Engineer: The binder covers a stretch of beta strands and neighbouring loops on a Zooshikella peptidase, possibly just one domain of it, where hydrophobic side chains lie among charged ones.

The target is: MKTTLIASLVSVLACSHVLAGTDLSPAQAKQLEEQGIIKPLAVLQAQALKTKPGEIIRSELEQDNSRYEYEFTIIDAQKAYWELEVNAQTGAVTKMELDD

The starting design, a helical minibinder of 83 residues, is: QSRRERMEELMEELEEMVEEMKTAQDPEALKARFQAKVAQLRELILQAPNPAEKRFFKEELKRAEIEFARNRQDRLEYLAANQ

Computed backbone of the complex, before any changes:
């Protein structure tokens, strides 16, 4: 039923060079928090919401070499959605992009 | 049942819930069910060995999560206006 969506994903990949990061599970993220390697998720979510008020609907931790980065998707009161990237070690917002 | 088939089933279920939210009588209960299915699909995506398959399902899941959230906001506005 949705096999045509495979072609759409291929088109996206062909349009940009994406450097691979590794997605981490919630359990892996919790272990990194407990080890003090990254800040707690709640703290990082609060930082994202200070930058872009709304509702966080998606949180994903990614590792690229020694860098840990949360991707948050926030839907605002105007129903626009935003992709925020937050350095999980420092809490710095490193990207905010309208994702329409 | 193979991993790919299970992921396709979960994706179909999520898409049905996206549509179901448009008329949900209890949006918060549906949100909880949706999030539980998202967690199941995410686990299978992490286990998938084929990078193209991983990316396809990651993008499809993200789209469904966004559409679900938009439909939930619309539904909550409708219910508040029609109390």
């Amino acid at each position: 039923m949705k096999t045509t969506l495979i072609a759409s994903l291929v088109s996206v990949l062909a349009c940009s060079h994406v450097l691979a990061g590794t997605d981490l599970s919630p359990a892996q993220a919790k272990q990194l928090e407990e080890q003090g390697i990254i800040k707690p998720l709640a703290v990082l979510q609060a930082q994202a919401l200070k930058t872009k008020p709304g509702e966080i609907i998606r949180s994903e931790l990614e590792q690229d070499n020694s860098r840990y980065e949360y991707e948050f998707t926030i839907i605002d009161a105007q129903k626009a959605y935003w992709e925020l990237e937050v350095n999980a070690q420092t809490g710095a917002v490193t990207k905010m992009e309208l994702d329409d | 049942q193979s991993r790919r088939e299970r992921m396709e089933e979960l994706m179909e279920e999520l898409e049905e819930m996206v549509e179901e939210m448009k008329t949900a009588q209890d949006p918060e209960a549906l949100k909880a069910r949706f999030q539980a299915k998202v967690a199941q699909l995410r686990e299978l995506i992490l286990q998938a060995p084929n990078p193209a398959e991983k990316r396809f399902f990651k993008e499809e899941l993200k789209r469904a999560e966004i559409e679900f959230a938009r439909n939930r906001q619309d539904r909550l506005e409708y219910l508040a206006a029609n109390q």

Analyst: Every structure and outcome here comes from computation, and none from measurement.

Engineer: The binder's Gln73, on its third helix, rests against the target's Ile75 and Lys79. Is predicted binding tighter or looser with methionine in place of Gln73?

Analyst: Tighter, and this mutant becomes the current lead. The pose shifts, and methionine keeps both contacts while adding the target's Ala77. A nonpolar side chain probably suits that patch better than an amide.

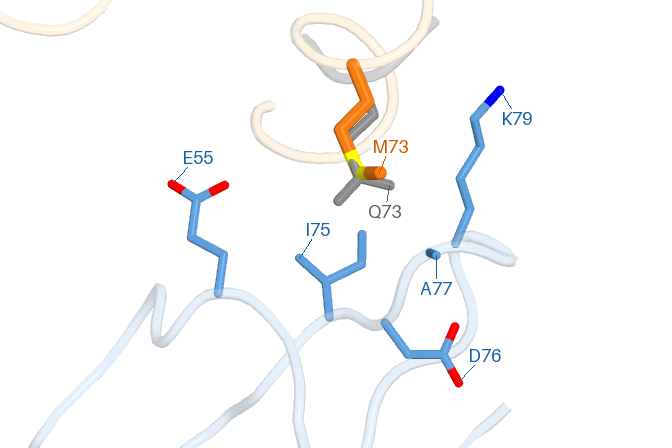
Methionine in place of Gln73 near the target's Ile75, Ala77 and Lys79, with the old side chain gray, the new one orange and target residues blue. In every panel, a dashed line is a polar contact in that particular model; the text counts only contacts that most of the models share.

Engineer: Next come asparagine in place of Arg42, tyrosine in place of Lys62, aspartate in place of Glu65 and lysine in place of Arg72. On the target, Arg42 grazes Ser59 and Glu60, Lys62 pairs with Glu83 and Asp99, Glu65 touches Arg58, and Arg72 pairs with Glu55. Does modelled binding survive intact?

Analyst: No, it weakens greatly, and no reliable pose emerges. Losing Lys62's salt bridges may contribute, but the four mutations can't be separated.

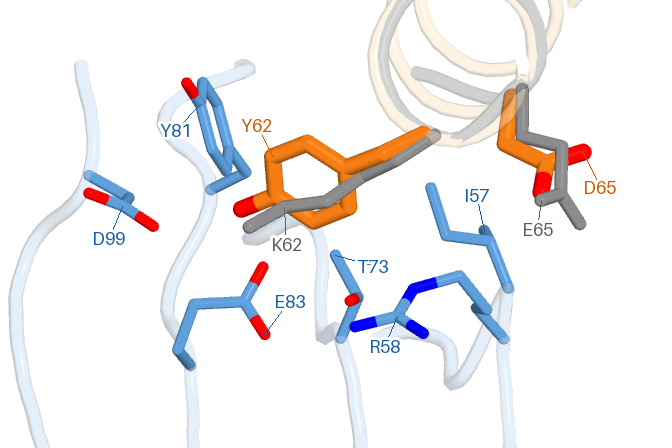
Tyrosine in place of Lys62 and aspartate in place of Glu65, overlaid on the earlier pose near the target's Arg58, Glu83 and Asp99.

Engineer: Assess whether aspartate in place of Glu65, with glutamine in place of Glu77, damages predicted binding. Glu65 lies against the target's Arg58, and Glu77 forms a salt bridge with its Lys79.

Analyst: It does, badly. Asp65 gains a salt bridge to Arg58, while Gln77 holds Lys79 by only a hydrogen bond. Either the shorter side chain or the lost charge could be responsible.

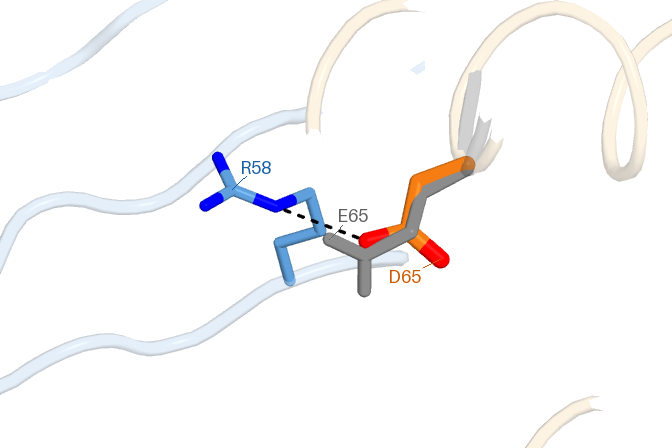
Aspartate in place of Glu65 beside the target's Arg58, with the old binder overlaid on the new pose.

Engineer: In what direction, if any, would lysine in place of Glu65, that neighbour of the target's Arg58, move computed binding?

Analyst: Sharply downward, leaving the binder without a dependable placement. Lysine may bring a positive charge close to Arg58 with no compensating contact.

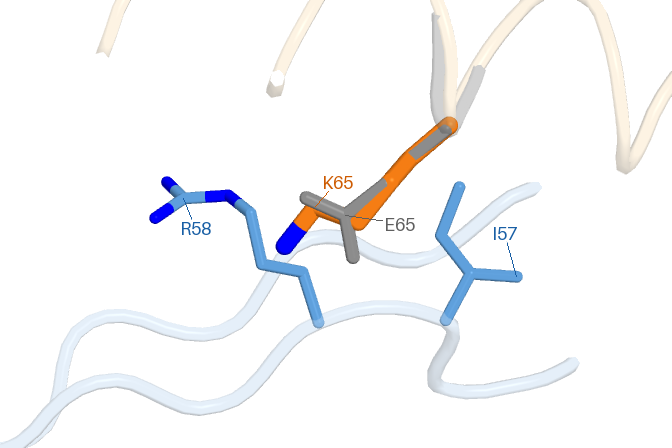
Lysine in place of Glu65, overlaid on the earlier pose near the target's Ile57 and Arg58.

Engineer: The binder's Lys62 bridges the target's Glu83 and Asp99, close to its like-charged Arg58, and Glu77 pairs with the target's Lys79. Is predicted binding tighter or looser with tyrosine in place of both?

Analyst: Looser. Tyr62 meets the target's Arg58, Thr73 and Tyr81 and hydrogen-bonds to both acids. But Tyr77 makes no lasting contact, and the binder's Ile66 leaves Thr73. The new contacts apparently can't replace the salt bridges.

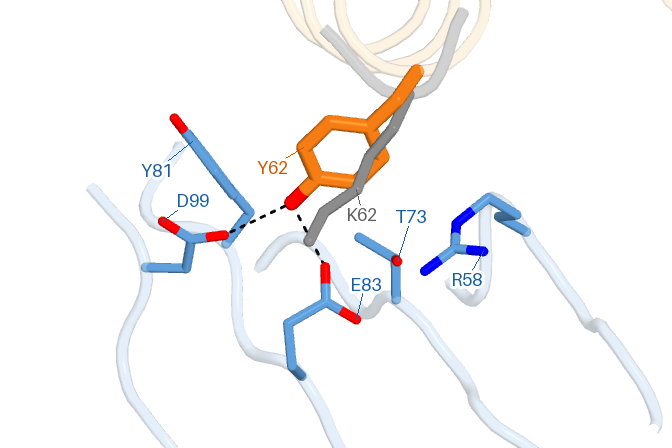
Tyrosine in place of Lys62 among the target's Arg58, Tyr81, Glu83 and Asp99.

Engineer: With those same salt bridges at stake, does modelled binding survive valine in place of Lys62 and glycine in place of Glu77?

Analyst: No, it weakens. Valine touches only the target's Arg58, and glycine holds nothing. The pose shifts, parting the binder's Ile66 from the target's Thr73, and its Arg70 from Ile75. Again the charges seem useful, though neither is isolated.

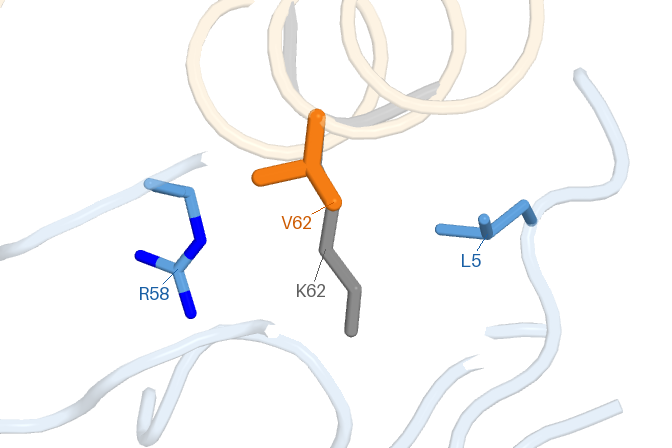
Valine in place of Lys62 near the target's Leu5 and Arg58, with the old binder overlaid on the new pose.

Engineer: Assess whether asparagine in place of Arg72, which pairs with the target's Glu55, damages predicted binding.

Analyst: It doesn't; binding is about level, and the current lead stays. Asparagine has no steady partner, and the binder's Lys62 loses its packing against the target's Glu83. The Glu55 bridge looks dispensable.

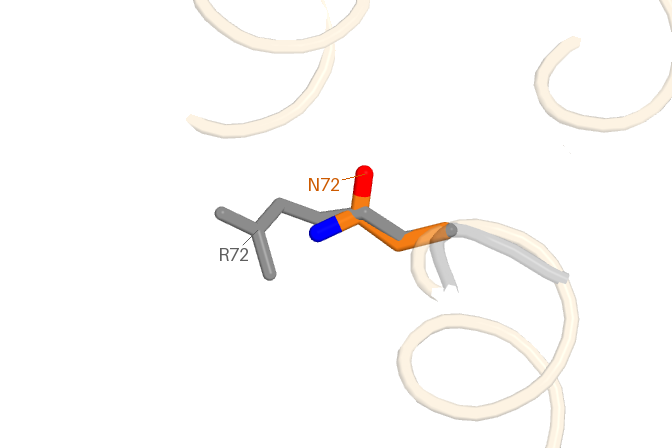
Asparagine in place of Arg72, with the old binder overlaid on the new pose and no target residue close enough to draw.

Engineer: Arg42, on the binder's second helix, only brushes the target's Ser59 and Glu60, while Glu65 touches its Arg58. Which way would tyrosine in place of Arg42 and arginine in place of Glu65 move computed binding?

Analyst: Upward, and both mutations enter the current lead. Tyr42 lies against the target's Pro26 and Glu60, and aromatic rings often pack well on proline. Arg65 stays on Arg58 and hydrogen-bonds to the target's Ile57 backbone, though Lys62 loses its packing on Glu83. That hydrogen bond might explain why arginine is tolerated where lysine isn't.

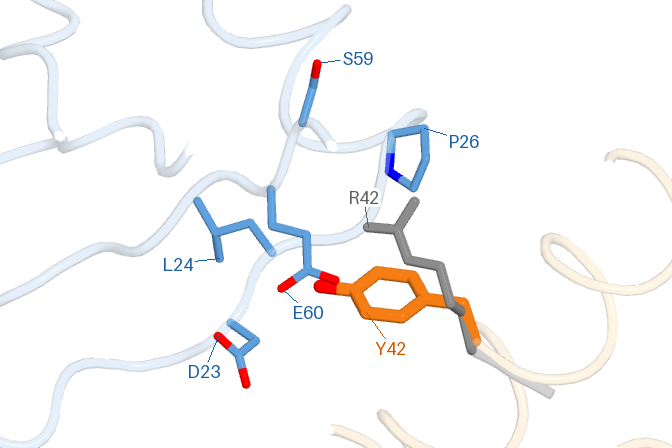
Tyrosine in place of Arg42 near the target's Pro26, Ser59 and Glu60.

Engineer: Is predicted binding tighter or looser with histidine in place of Lys58, which forms a salt bridge with the target's Asp23?

Analyst: Looser. Histidine gives up Asp23 for packing and a hydrogen bond with the target's Glu60. Shorter and mostly neutral, it probably serves this acidic spot less well.

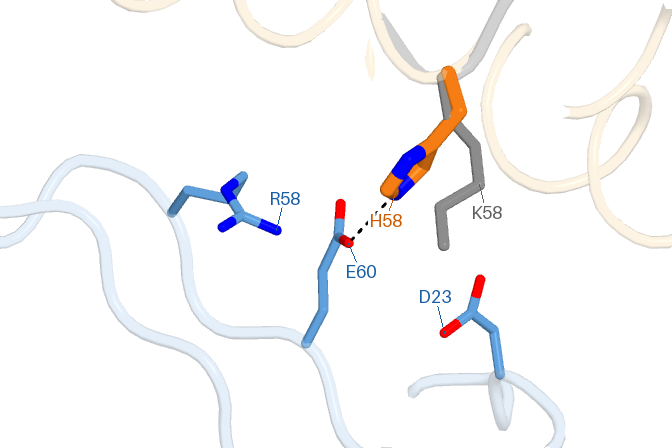
Histidine in place of Lys58 near the target's Asp23, Arg58 and Glu60.

Engineer: The binder's Glu43 skims the target's Ser25, and Arg70 hydrogen-bonds to the target's Tyr81 and Lys79 backbone. Does modelled binding survive isoleucine in place of Glu43 and proline in place of Arg70?

Analyst: No, it falls steeply, with no credible pose. Proline is the likelier cause, since it disrupts helices and can't supply those hydrogen bonds.

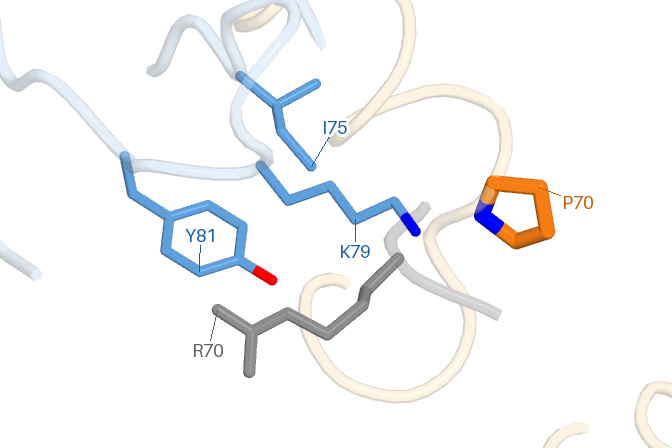
Proline in place of Arg70, overlaid on the earlier pose near the target's Ile75, Lys79 and Tyr81.

Engineer: Take lysine in place of Glu43, valine in place of Lys54, and methionine in place of both Ile66 and Arg70. On the target, the first two graze Ser25 and Asp23 respectively, Ile66 sits on Ile57, Thr73 and Tyr81, and Arg70 bonds to Lys79 and Tyr81. Assess whether this damages predicted binding.

Analyst: It does, severely, and the pose is uncertain. Ile66 and Arg70 have the most contacts to lose, so suspicion falls on those mutations.

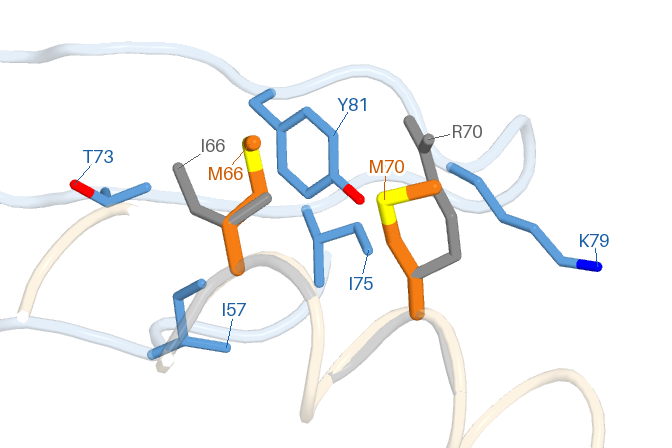
Methionine in place of Ile66 and Arg70, overlaid on the earlier pose near the target's Ile57, Thr73 and Tyr81.

Engineer: In the current lead, neither Ala52 nor Phe56 steadily touches the target. Where would glycine in place of Ala52 and tyrosine in place of Phe56 move computed binding?

Analyst: It stays roughly put, and neither is kept. The new residues also stay clear of the target, which probably explains it.

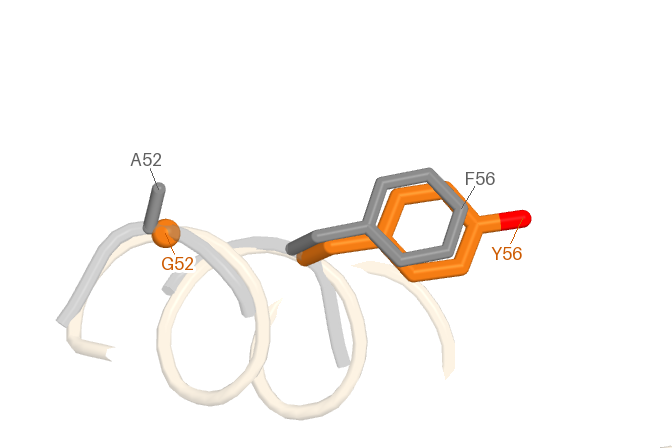
Glycine in place of Ala52 and tyrosine in place of Phe56, with no target residue close enough to draw.

Engineer: Now alanine in place of Glu12 and Glu16 on the first helix and Val38 on the second, plus aspartate in place of Asn50 in a loop. None has a stable target contact. Is predicted binding tighter or looser?

Analyst: Tighter, and all four join the current lead. They still make no steady contact, so the interface doesn't explain the gain. Alanine may favor the binder's helices, but that is conjecture.

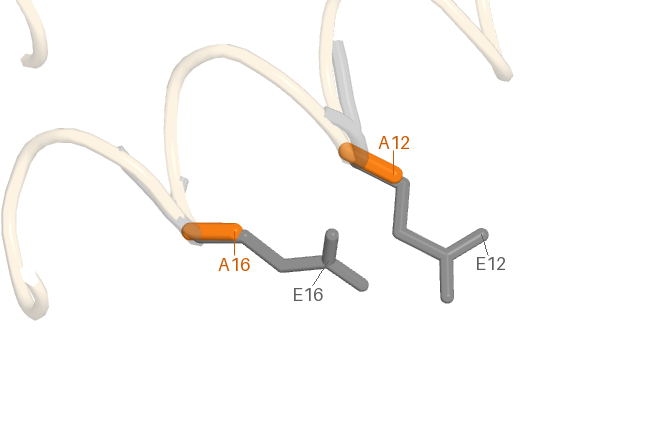
Alanine in place of Glu12 and Glu16, with no target residue close enough to draw.

Engineer: Consider arginine in place of Tyr42, valine in place of Leu46, proline in place of Ile66 and glutamate in place of Asp74. On the target, Tyr42 covers Pro26 and Glu60, Leu46 meets Asp23 and Ser25, Ile66 sits on Ile57, Thr73 and Tyr81, and Asp74 pairs with Lys79. Does modelled binding survive intact?

Analyst: No, it weakens drastically, and no trustworthy pose remains. Proline within the main contact helix is a plausible cause, though not an isolated one.

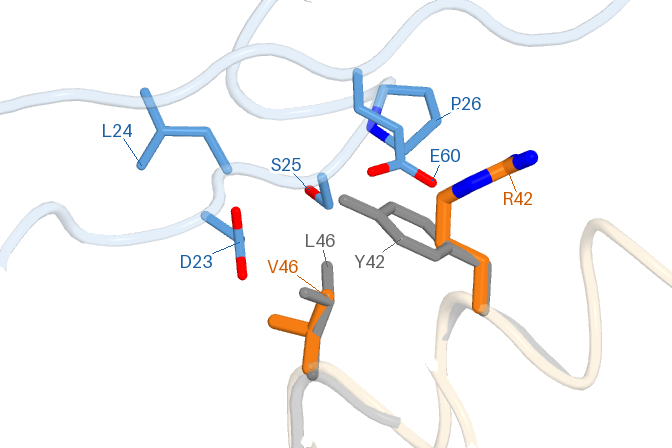
Arginine in place of Tyr42 and valine in place of Leu46, overlaid on the earlier pose near the target's Asp23, Ser25, Pro26 and Glu60.

Engineer: Assess whether isoleucine in place of Ala69, which nestles against the target's Ile57 and Ile75, damages predicted binding.

Analyst: It does, heavily. Isoleucine keeps both and adds the target's Glu55, while the binder's Glu43 and Arg70 also gain contacts. However, its Lys58 stops packing against the target's Asp23, and Lys62 leaves the target's Arg58. The extra bulk probably disturbs how the helix sits.

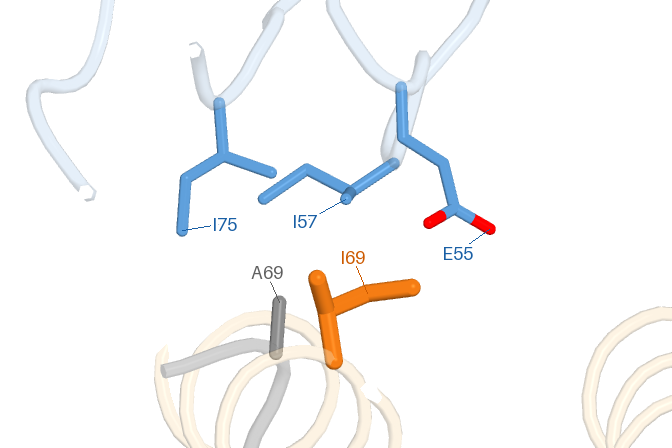
Isoleucine in place of Ala69 beside the target's Glu55, Ile57 and Ile75.

Engineer: In what direction would arginine in place of Tyr42, alone, move computed binding? The ring lies on the target's Pro26 and Glu60.

Analyst: Downward. Arginine forms a salt bridge with Glu60 and a hydrogen bond to the target's Leu24 backbone, but loses Pro26. Tyrosine therefore helps in its own right, probably by covering that proline.

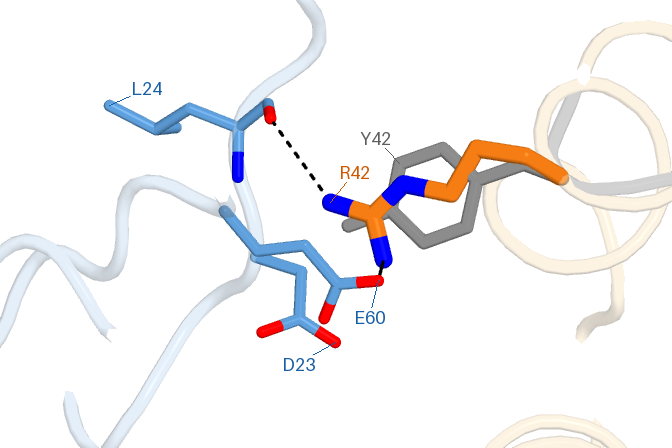
Arginine in place of Tyr42 near the target's Leu24 and Glu60, with the old binder overlaid on the new pose.

Engineer: The binder's Arg65 touches the target's Ile57 and Arg58, and Met73 its Ile75, Ala77 and Lys79. Is predicted binding tighter or looser with glutamate in place of Arg65 and glutamine in place of Met73?

Analyst: Much looser. Glu65 gains a salt bridge to Arg58 but loses Ile57, and Gln73 loses Ala77. Packing seems to outweigh that charge pair, though the two mutations' shares are unknown.

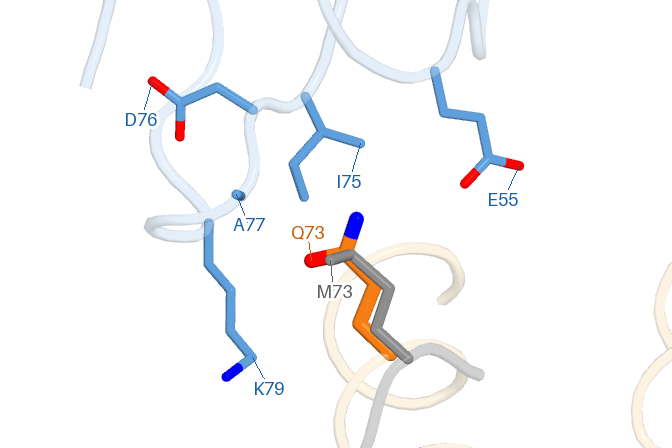
Glutamine in place of Met73 near the target's Ile75, Ala77 and Lys79.

Engineer: Does modelled binding survive phenylalanine in place of Tyr42 and glutamate in place of Lys58? Tyr42 covers the target's Pro26 and Glu60, and Lys58 now bridges its Asp23 and Glu60.

Analyst: No, it weakens greatly. Phenylalanine keeps the ring's contacts, whereas Glu58 loses both salt bridges and sits near the like-charged Asp23. The charge reversal is the likelier cause.

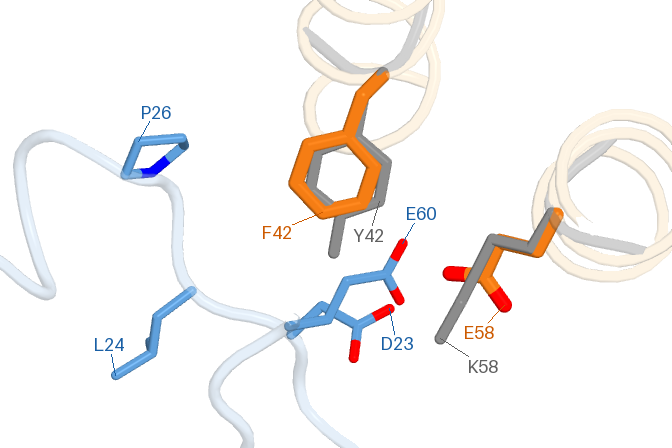
Phenylalanine in place of Tyr42 and glutamate in place of Lys58 near the target's Asp23, Pro26 and Glu60, with the old binder overlaid on the new pose.

Engineer: Take aspartate in place of Leu46, glutamate in place of Lys58, leucine in place of Ile66 and glutamine in place of Arg70. On the target, Leu46 and Lys58 meet Asp23, Ile66 rests on Ile57, Thr73 and Tyr81, and Arg70 reaches Ile75, Lys79, Tyr81 and Asp100. Assess whether this damages predicted binding.

Analyst: It does, severely, and no convincing pose appears. The new acids could repel Asp23, and glutamine can't form a salt bridge with Asp100, but no single mutation can be blamed.

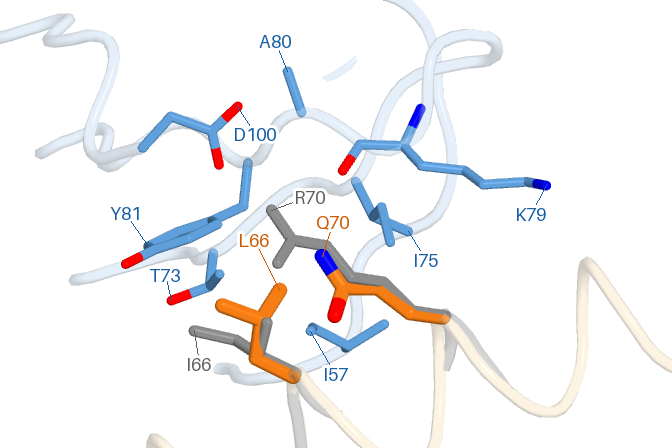
Leucine in place of Ile66 and glutamine in place of Arg70, overlaid on the earlier pose near the target's Ile57, Tyr81 and Asp100.

Engineer: Which design is best overall?

Analyst: The one carrying Met73, Tyr42 and Arg65 along with Ala12, Ala16, Ala38 and Asp50. It is predicted to bind far better than the start, with a confidently modelled interface.

Its sequence is: QSRRERMEELMAELEAMVEEMKTAQDPEALKARFQAKAAQLYELILQAPDPAEKRFFKEELKRARIEFARNRMDRLEYLAANQ

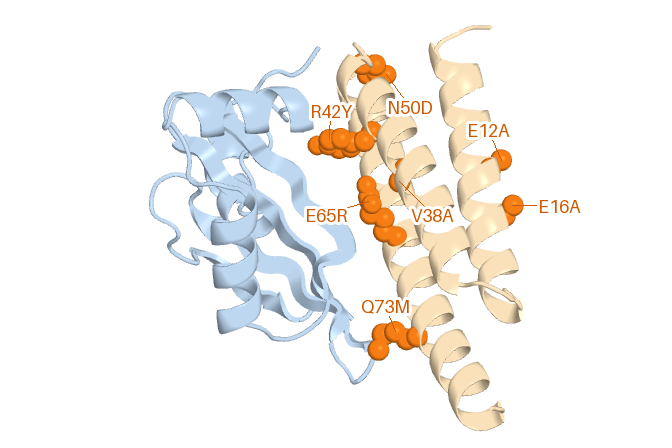
The final complex, with the target pale blue, the binder pale orange and side chains that differ from the start as orange spheres.

Engineer: What does this target want from a binder?

Analyst: The predictions favor a closely fitted helix over the target's Ile57, Ile75 and Tyr81, with the binder's Ile66, a small Ala69 and a nonpolar Met73. They also favor an aromatic ring at binder position 42, over the target's Pro26.

Around that, they favor matching charges: the binder's Lys58 for the target's Asp23 and Glu60, Lys62 for Glu83 and Asp99, Arg70 for Asp100, and acids at binder positions 74 and 77 for Lys79. Much of that evidence comes from combined mutations, as does the case for Arg65. The binder's Arg72 appears optional.

They disfavor bulk at binder position 69, lysine at 65, acids facing the target's Asp23, and proline in the contact helix. An added salt bridge doesn't reliably repay lost packing.